Student: A lone arginine stands among the methionines and valines of this site on ubiquinone/menaquinone biosynthesis C-methyltransferase UbiE. How does a minibinder approach it?

The target sequence is: MSTGSRSNGSGPADPNTTHFGFQNVPEGEKAGKVHGVFTSVASKYDVMNDVMSMGIHRIWKDAMMDWLAPRPHQHLLDVAGGTGDISFRFLKRGGGHATVCDMTASMLEEGKKRPEAQDAPLEWVVGDAMALPFADNSFDVYTISFGIRNVTRPQEALAEAFRVLKPGGRFMCLEFSQIPNDMLQKAYDAYSFNVIPRMGKVIANDSESYQYLVESIRKFPDQETFASMIRAAGFENVAYRNMTMGIACLHSGWKI

The starting binder is: MDFDELYEELGFDPNDPEFQEYLDKIRPRTKELVKKFGLDDKEAYDGFLFVFILSYEDYKKSR

Predicted starting complex, target first:
């Protein structure tokens, strides 16, 4: 039922295409649009994700879909799903149904307006990752992308993910992580702390929020520590794949 | 870190034709993005380019 023509062929794999990582290019060319107060939470976080990943997060989301391999019987719960990008990708890949869950109602309202949402088997629910408004054993797949680092108590969010998944269900998380190579991590830290806040100053007159974002990523557990937290929540066959040398990481686990 | 050190650390051959083709595509894209953010300096350019170079392995896998 989707228009299909927006599916962007193989653009994410070609660095010369406008689809390589930058579909949501920030409005930085409007440098005079500087406001001390954000007008929309959805707009702020979209810009921040693009800044942090240089738009490469779209390639990472494709890798997530490839590993997840959506199937027609599956009902996805996408937590911290924002405007629905993961759910749209899941359905386009043949997933059966999706529920977008986010604490921020304005992001869900923006998602409902997107062409991909029209006539799609989608639900939109306001909810907190640490106390999801769903029954036990309700979903086949749980995803969270670029959201778990902001959860106050990640263990509670993982416990909720385990609770709402059916037996045989799958957990998958995409999040900024740490580069295992110490030399590369130090070089990336220099970029992250010296350049990214300057982008925040220019775009939104808010270098402090971008500084905080970089700091929150560095405080998030490394790949193996987070895998251990997922196991502690009850998930089995926990594995992870580094994206872009560890700038982000994709974790997978199963409720057996 | 300069880019020669980066290539050595990543194990990239800077003379590899496929890698050079990738660099030829991302350098002008990097310049365009730095200007779009209003950060017209070497530190910003190098930082953006660094991240794109790190993504080369992701690019190769997705081909």
């Amino acid at each position: 039922m989707s228009t299909g023509s927006r599916s962007n062929g193989s653009g994410p794999a070609d660095p010369n295409t406008t689809h390589f990582g930058f579909q949501n290019v920030p409005e930085g060319e409007k440098a005079g649009k500087v406001h001390g107060v954000f007008t929309s939470v959805a707009s702020k976080y979209d810009v921040m994700n693009d800044v942090m990943s240089m738009g490469i997060h779209r390639i990472w989301k494709d890798a997530m879909m490839d590993w997840l391999a959506p199937r027609p019987h599956q009902h996805l719960l996408d937590v911290a799903g924002g405007t629905g990008d993961i759910s749209f990708r899941f359905l386009k890949r043949g997933g059966g149904h999706a529920t977008v869950c986010d604490m921020t109602a304005s992001m869900l309202e923006e998602g409902k307006k997107r062409p991909e949402a029209q006539d799609a088997p989608l639900e939109w629910v306001v909810g907190d990752a640490m106390a999801l408004p769903f029954a036990d054993n309700s979903f086949d797949v749980y995803t969270i992308s670029f959201g778990i680092r902001n959860v106050t108590r990640p263990q509670e969010a993982l416990a909720e993910a385990f609770r709402v998944l059916k037996p045989g269900g799958r957990f998958m998380c995409l999040e900024f992580s740490q580069i295992p190579n110490d030399m590369l991590q130090k070089a990336y830290d220099a970029y992250s702390f010296n350049v990214i806040p300057r982008m925040g100053k220019v775009i939104a007159n808010d270098s402090e929020s971008y500084q905080y974002l970089v700091e929150s990523i560095r405080k998030f557990p490394d790949q193996e520590t987070f895998a251990s937290m997922i196991r502690a929540a009850g998930f089995e066959n926990v594995a992870y794949r580094n994206m872009t040398m560890g700038i982000a990481c994709l974790h997978s686990g199963w409720k057996i | 870190m300069d880019f020669d050190e980066l290539y050595e650390e990543l194990g990239f051959d800077p003379n590899d034709p496929e890698f050079q083709e990738y660099l030829d595509k991302i350098r002008p894209r990097t310049k365009e993005l730095v200007k779009k953010f209003g950060l017209d300096d070497k530190e910003a350019y190098d930082g953006f380019l660094f991240v794109f170079i790190l993504s080369y392995e992701d690019y190769k896998k997705s081909r």

Tutor: The binder's Asp41 and Glu43 form salt bridges with that arginine, the target's Arg198. Its third helix lays Phe48, Phe50, Val51 and Leu54 on the hydrophobic surface nearby, flanked by the other two helices. All structures and outcomes here are computed rather than measured, with each edit judged by a score of the predicted interface.

Student: Taking that design as the incumbent, what does R29I do?

Tutor: It is predicted to diminish binding. Arg29, in the binder's second helix, lies against the target's Phe22, and with isoleucine the binder cannot be placed reliably. A short, branched side chain may lack the reach this position needs.

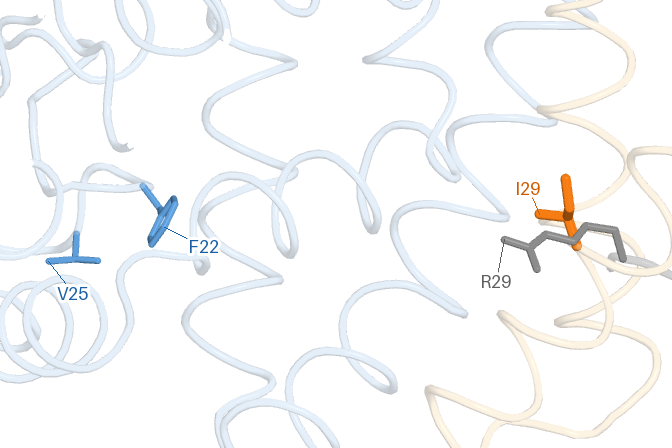
R29I near target Phe22 and Val25, with the old side chain gray, the new one orange and target residues blue. Here and below, any dashes link polar atoms that lie close in one sampled model; only those that persist from model to model count as bonds in the text.

Student: What about A44M?

Tutor: That variant ranks lower. Ala44, in the binder's third helix, only grazes the target's Val195. Methionine leaves the docking uncertain, perhaps because there is little room for a long side chain.

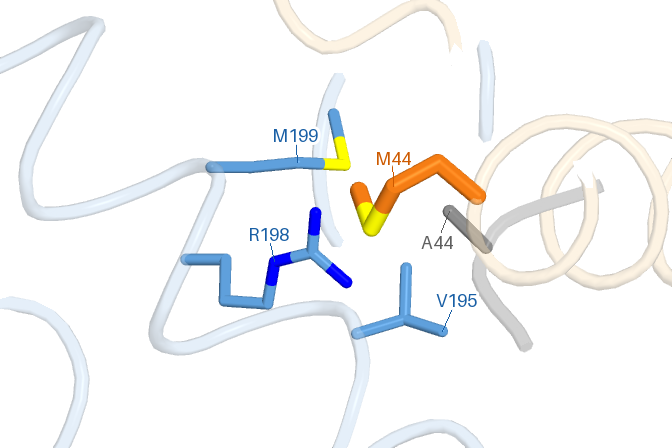
A44M beside target Val195, Arg198 and Met199.

Student: And S55A, further along that helix?

Tutor: Predicted affinity increases, making this the incumbent. Serine and alanine both rest on the target's Ile56, but alanine probably suits that nonpolar neighbor better and also favors a helix. The binder's Asp58 gains a hydrogen bond to target Trp60, while its Phe52 loses target Phe20.

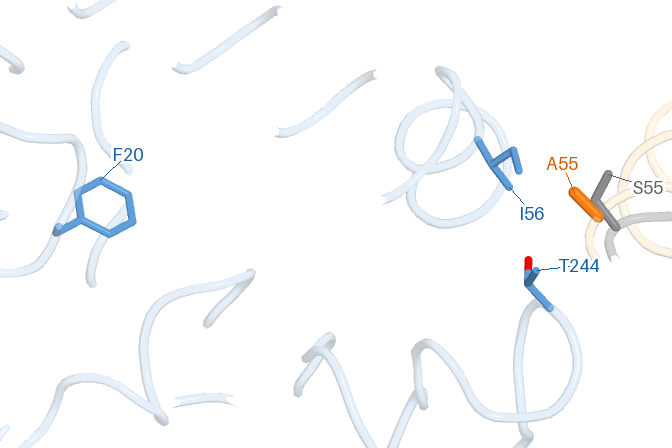
S55A with target Phe20, Ile56 and Thr244.

Student: How does E5V+F37Y+A44G+L54F compare?

Tutor: It is far inferior by the score, with no dependable bound arrangement. In the incumbent, Phe37 meets target Val51, Met199 and Ile203, and Leu54 meets target Leu184, Met245 and Ile247. Larger side chains could crowd either patch, and glycine could loosen the third helix. Glu5 has no lasting contact to lose, but no edit can be singled out.

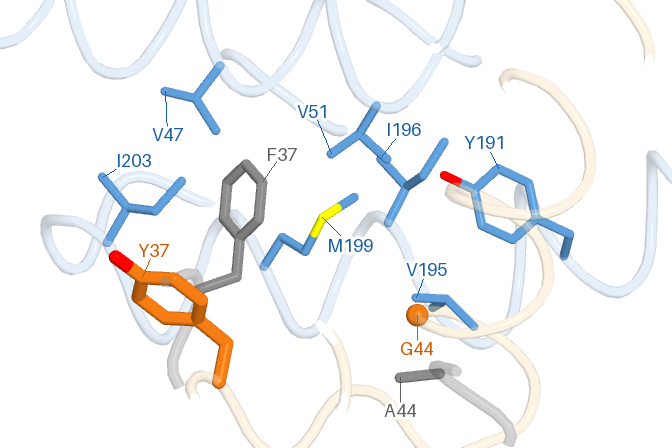
F37Y and A44G laid onto the earlier pose, near target Val51, Val195, Met199 and Ile203.

Student: What if the only edit is F37W?

Tutor: The calculation strongly disfavors it. The phenylalanine's fit against target Val51, Met199 and Ile203 gives way to an uncertain placement. Tryptophan is hydrophobic too, so its bulk or shape is the likelier problem.

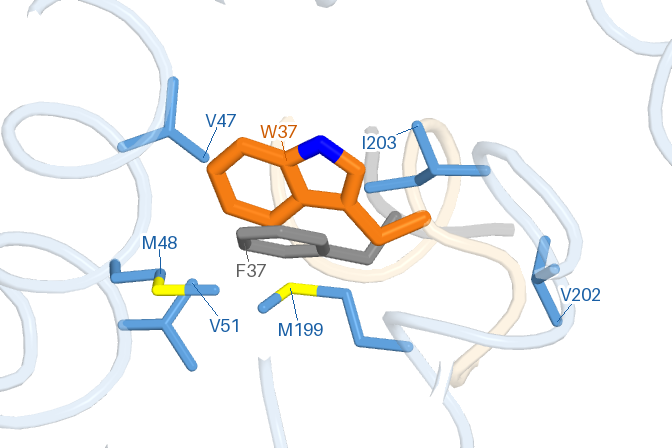
F37W among target Val51, Met199, Val202 and Ile203.

Student: Where does G47A land?

Tutor: It ranks lower. Gly47, in the binder's third helix, brushes target Tyr191. Alanine contacts both Tyr191 and Ala190 on the target, but the pose shifts: the binder's Glu9 loses contacts with target Asn181 and Leu184, despite gains nearer the start of the chain. Even a methyl group may prop this helix away from its seat.

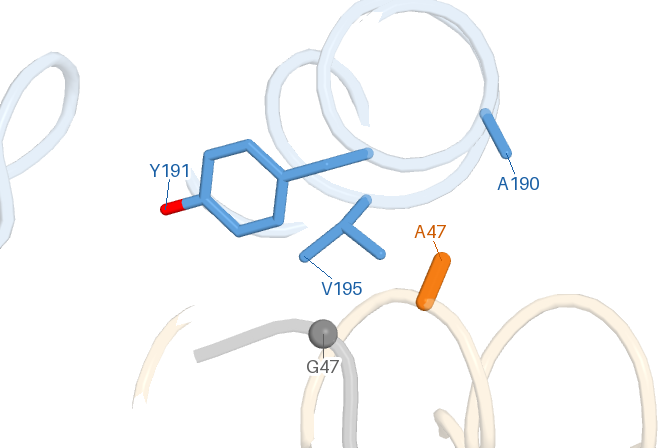
G47A facing target Ala190, Tyr191 and Val195.

Student: What happens with L33D+F50P+A55M?

Tutor: Predicted affinity decreases sharply, and no trustworthy pose emerges. In the incumbent, Leu33 touches target Met54, Phe50 covers target Ala187 and Tyr188, and Ala55 meets target Ile56. A charge against methionine, a proline within a helix and added bulk at a small residue are all plausible causes.

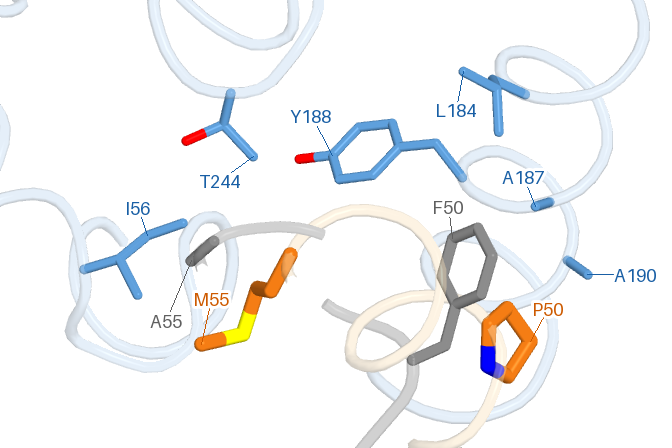
F50P and A55M near target Ile56, Leu184, Ala187 and Tyr188.

Student: And F37I+E43S+F48V+D58G?

Tutor: This variant is strongly disfavored, again without a credible docking. It removes the binder's Phe48 ring from target Met54, Tyr191, Val195 and Met199, and shrinks the side chain facing target Ile203. Also gone are the carboxylates that pair with target Arg198 and hydrogen-bond to target Trp60 and Thr244. Their separate costs are unknown.

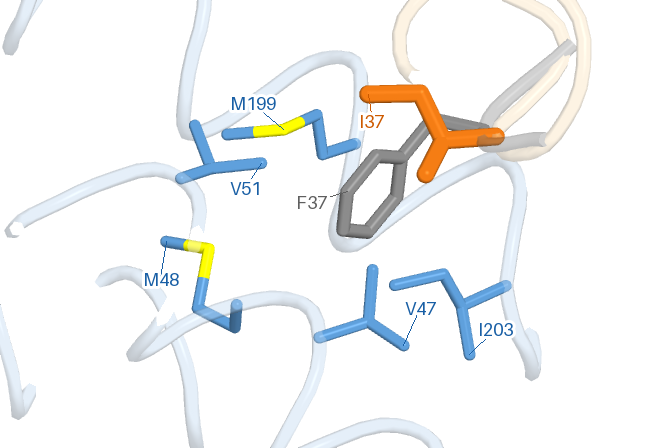
F37I laid onto the earlier pose, near target Val51, Met199 and Ile203.

Student: How does F52V fare?

Tutor: It is inferior by the score. The binder's Phe52 leans on target Met54, whereas valine keeps no consistent contact and the binder adopts a different pose. The ring's reach seems to help hold the third helix in position.

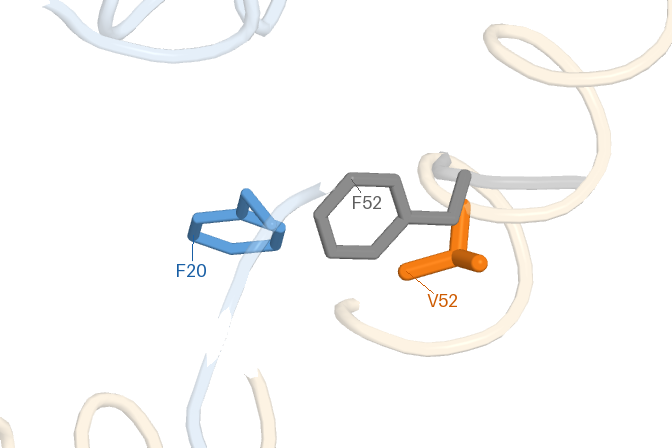
F52V near target Phe20, with the old binder laid onto the new pose.

Student: What does the charge reversal K36E do?

Tutor: It is predicted to boost binding and becomes the incumbent. Neither side chain holds a steady target contact from this spot in the second helix, so direct contacts don't explain the gain. Elsewhere, the binder's Arg29 picks up target Gln23 and its Phe52 picks up target Phe20 and Phe22, while its Phe37 and Ser62 lose target Val51 and Ile59, respectively.

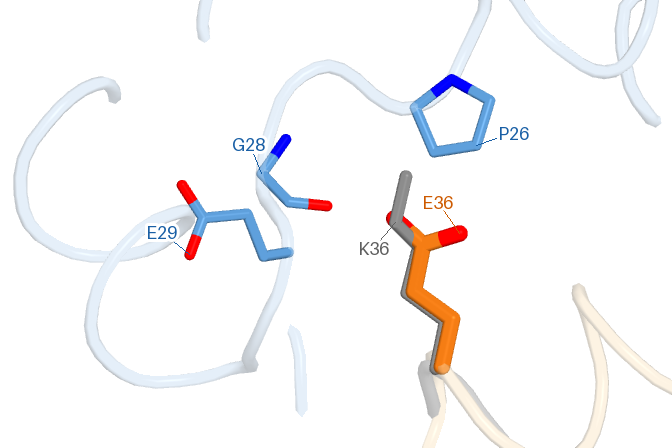
K36E near target Pro26, Gly28 and Glu29, with the old binder laid onto the new pose.

Student: With Glu36 in place, what about E5Q+A44L+L54V+A55Q?

Tutor: That ranks far lower, and its placement is unreliable. The binder's Ala44, next to target Val195, and Ala55, against target Phe20 and Ile56, both grow, which may cause crowding. Valine could fall short of target Leu184 and Met245, which the binder's Leu54 reaches. Glu5 merely skims target Met183. The effects can't be separated.

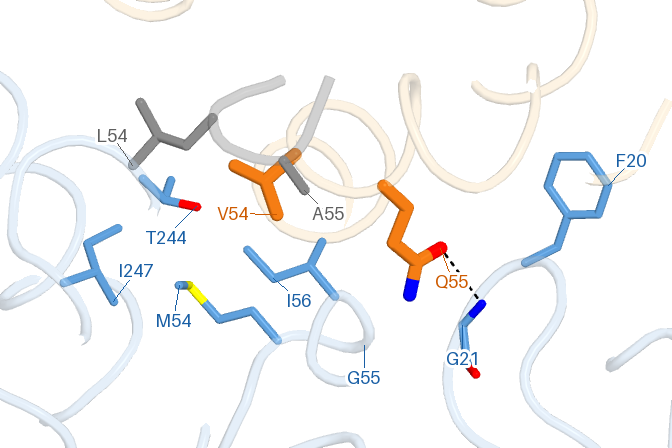
L54V and A55Q near target Phe20, Ile56, Thr244 and Ile247.

Student: And R29L?

Tutor: Predicted affinity decreases steeply. In this incumbent, Arg29 hydrogen-bonds to target Gln23 and the backbone of target Phe22. Leucine can do neither and only brushes target Val37. The binder's Phe48 also loses target Tyr191 and Val195, so the disturbance appears to spread to the center of the interface.

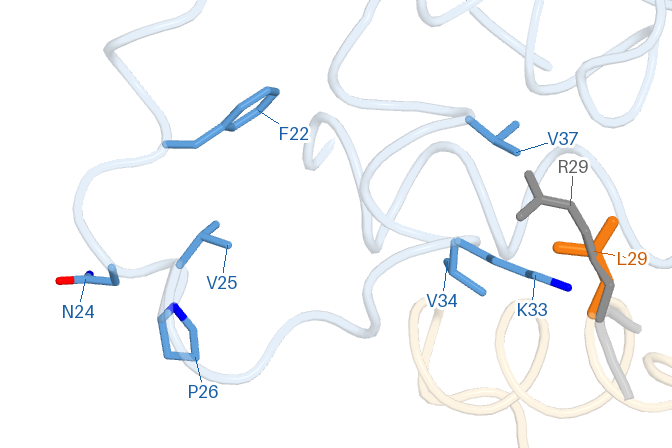
R29L with target Phe22, Val25, Val34 and Val37.

Student: How about R29E, which stays polar?

Tutor: It is far inferior by the score. The arginine's hydrogen bonds give way to an unresolved pose, and glutamate cannot act as their donor. Together with isoleucine and leucine, this suggests a preference for arginine's combination of length, hydrogen-bond donors and positive charge.

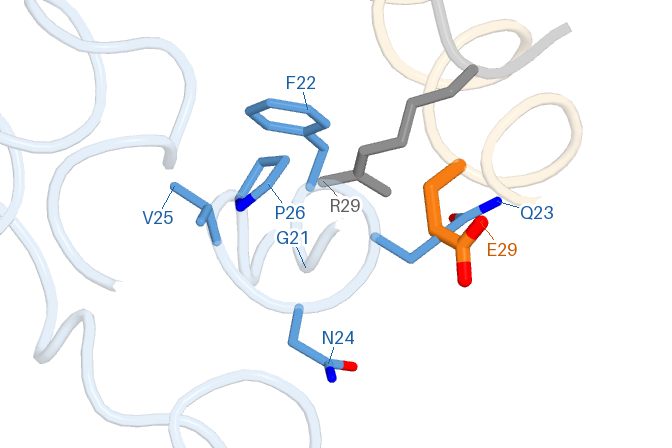
R29E laid onto the earlier pose, beside target Phe22, Gln23 and Asn24.

Student: What comes of L6V+F12L+Y59V+K61A?

Tutor: The calculation favors it, and all four edits pass into the incumbent. In the first helix, Val6 sits more fully against target Leu184 than Leu6 does. Binder position 59 trades tyrosine's contact with target Phe20 for a light touch on target Ile59, and positions 12 and 61 have no regular contact either way. The binder's Arg29 no longer rests against target Gln23, nor its Phe52 against target Phe22. Val6 may help, but nothing isolates it.

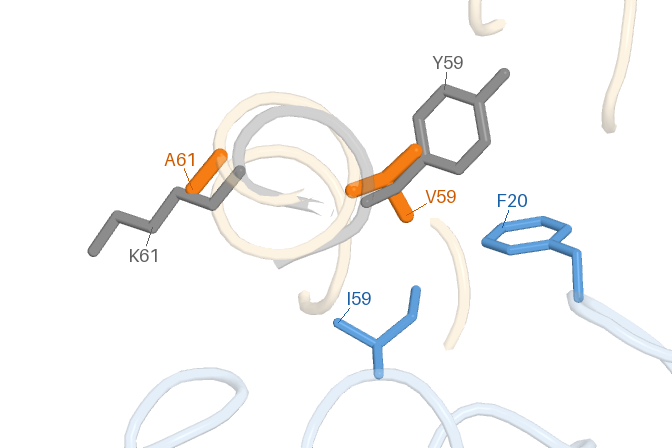
Y59V and K61A with target Phe20 and Ile59.

Student: And F50L?

Tutor: The score is about level, so the incumbent keeps Phe50. That ring spans target Leu184, Ala187 and Tyr188, while leucine retains just Ala187. The binder's Leu54 loses target Ile247, but its Leu33 gains target Val37 and Met54, and its Phe37 gains target Val34, which may compensate.

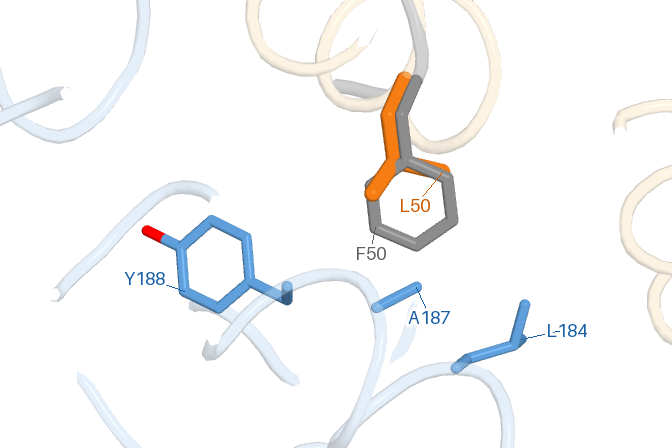
F50L against target Leu184, Ala187 and Tyr188.

Student: What is the result for E5K+T30S+F37L?

Tutor: It is superior by the score and takes over as the incumbent. The binder's Lys5 lies on target Met183 as glutamate does, position 30 stays without a stable contact, and Leu37 keeps phenylalanine's partners, target Met199 and Ile203. Position 37 evidently needs no ring, but these unchanged contacts don't reveal which edit helps.

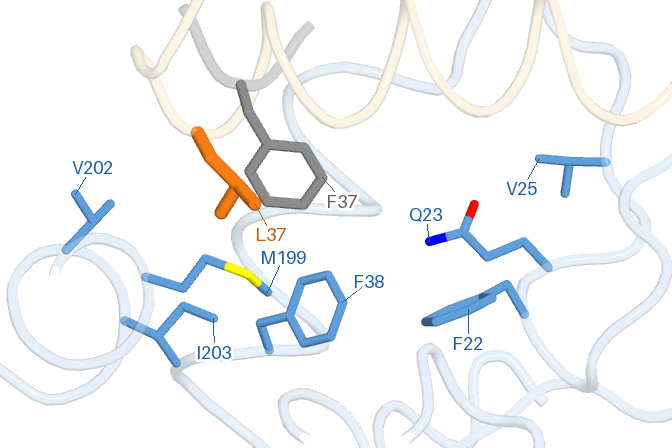
F37L near target Phe38, Met199, Val202 and Ile203.

Student: How does E32Y+V51L+S62I do?

Tutor: It is predicted to diminish binding. Binder position 32 remains out of steady contact, and Leu51 meets the same target residues as Val51: Met54, Tyr188 and Tyr191. The binder's Ile62 engages target His19 and Ile59, where serine only grazes the latter. However, its Asp58 loses the hydrogen bond to target Trp60, possibly because added bulk nudges the third helix.

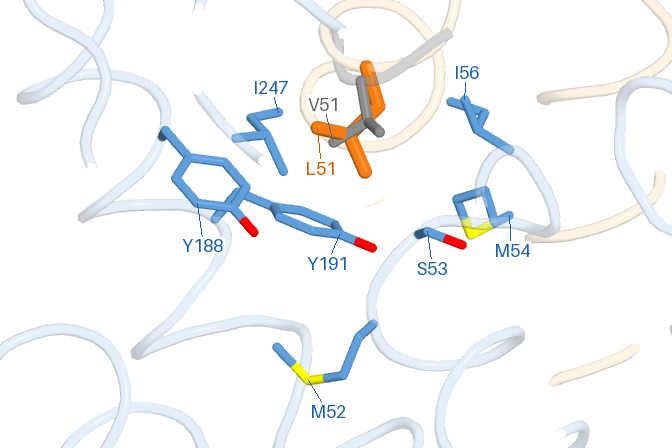
V51L among target Met54, Ile56, Tyr188 and Tyr191.

Student: And R29A+F48Y+D58Q?

Tutor: Predicted affinity decreases greatly, and the pose shifts. The binder's Arg29 has no steady contact in this incumbent, and alanine just skims target Val37 and Val41. Its Tyr48 keeps target Tyr191 and Val195 but swaps Met54 and Met199 for Phe22 and Phe38. Its Gln58 still hydrogen-bonds to target Thr244, though not to Trp60. The binder's Val51 and Phe52 both leave target Met54, suggesting a disrupted hydrophobic center, with no single edit accountable.

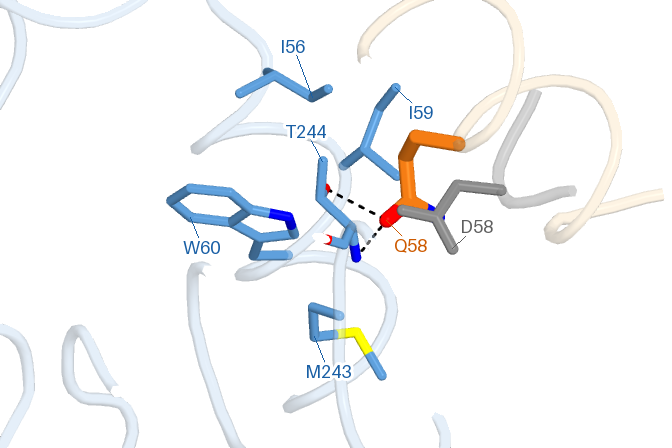
D58Q with target Ile56, Ile59, Trp60 and Thr244.

Student: Which design is best overall?

Tutor: The one carrying E5K+L6V+F12L+T30S+K36E+F37L+S55A+Y59V+K61A. It ranks far higher than the start, with a confidently predicted interface.

Its sequence is: MDFDKVYEELGLDPNDPEFQEYLDKIRPRSKELVKELGLDDKEAYDGFLFVFILAYEDVKASR

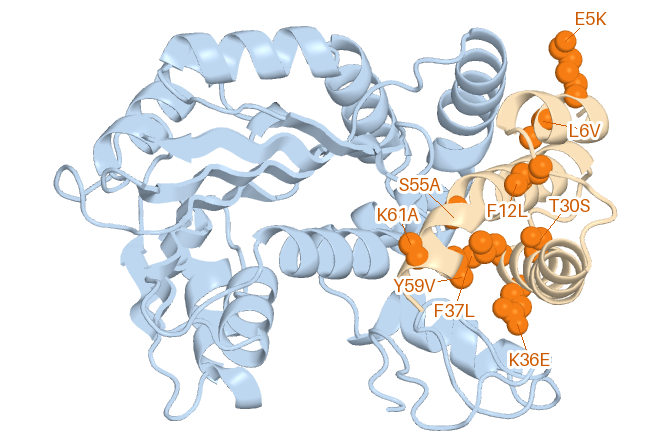
The final complex, with the target pale blue, the binder pale orange and side chains that differ from the start as orange spheres.

Student: So what does this target want from a binder?

Tutor: The predictions favor a hydrophobic third helix, with binder Phe48, Val51 and Phe52 around target Met54, the first two also meeting Tyr191. Binder positions 10, 50 and 54 supply nonpolar side chains for target Leu184, with phenylalanine or leucine serving at 50. Leucine or phenylalanine at binder position 37 suits target Met199 and Ile203.

Around that core, the favored designs keep acids: binder Asp41 and Glu43 for target Arg198, Glu9 for target Asn181, and Asp58 for target Trp60 and Thr244, though none is tested alone. Glutamate at binder position 36 and arginine at 29 are preferred, even though the arginine's contacts come and go.

The calculations also favor staying small where the binder comes close, with alanine at 44 and 55 and glycine at 47. They argue against tryptophan at 37, valine at 52, and extra contacts that come at the cost of shifting the pose.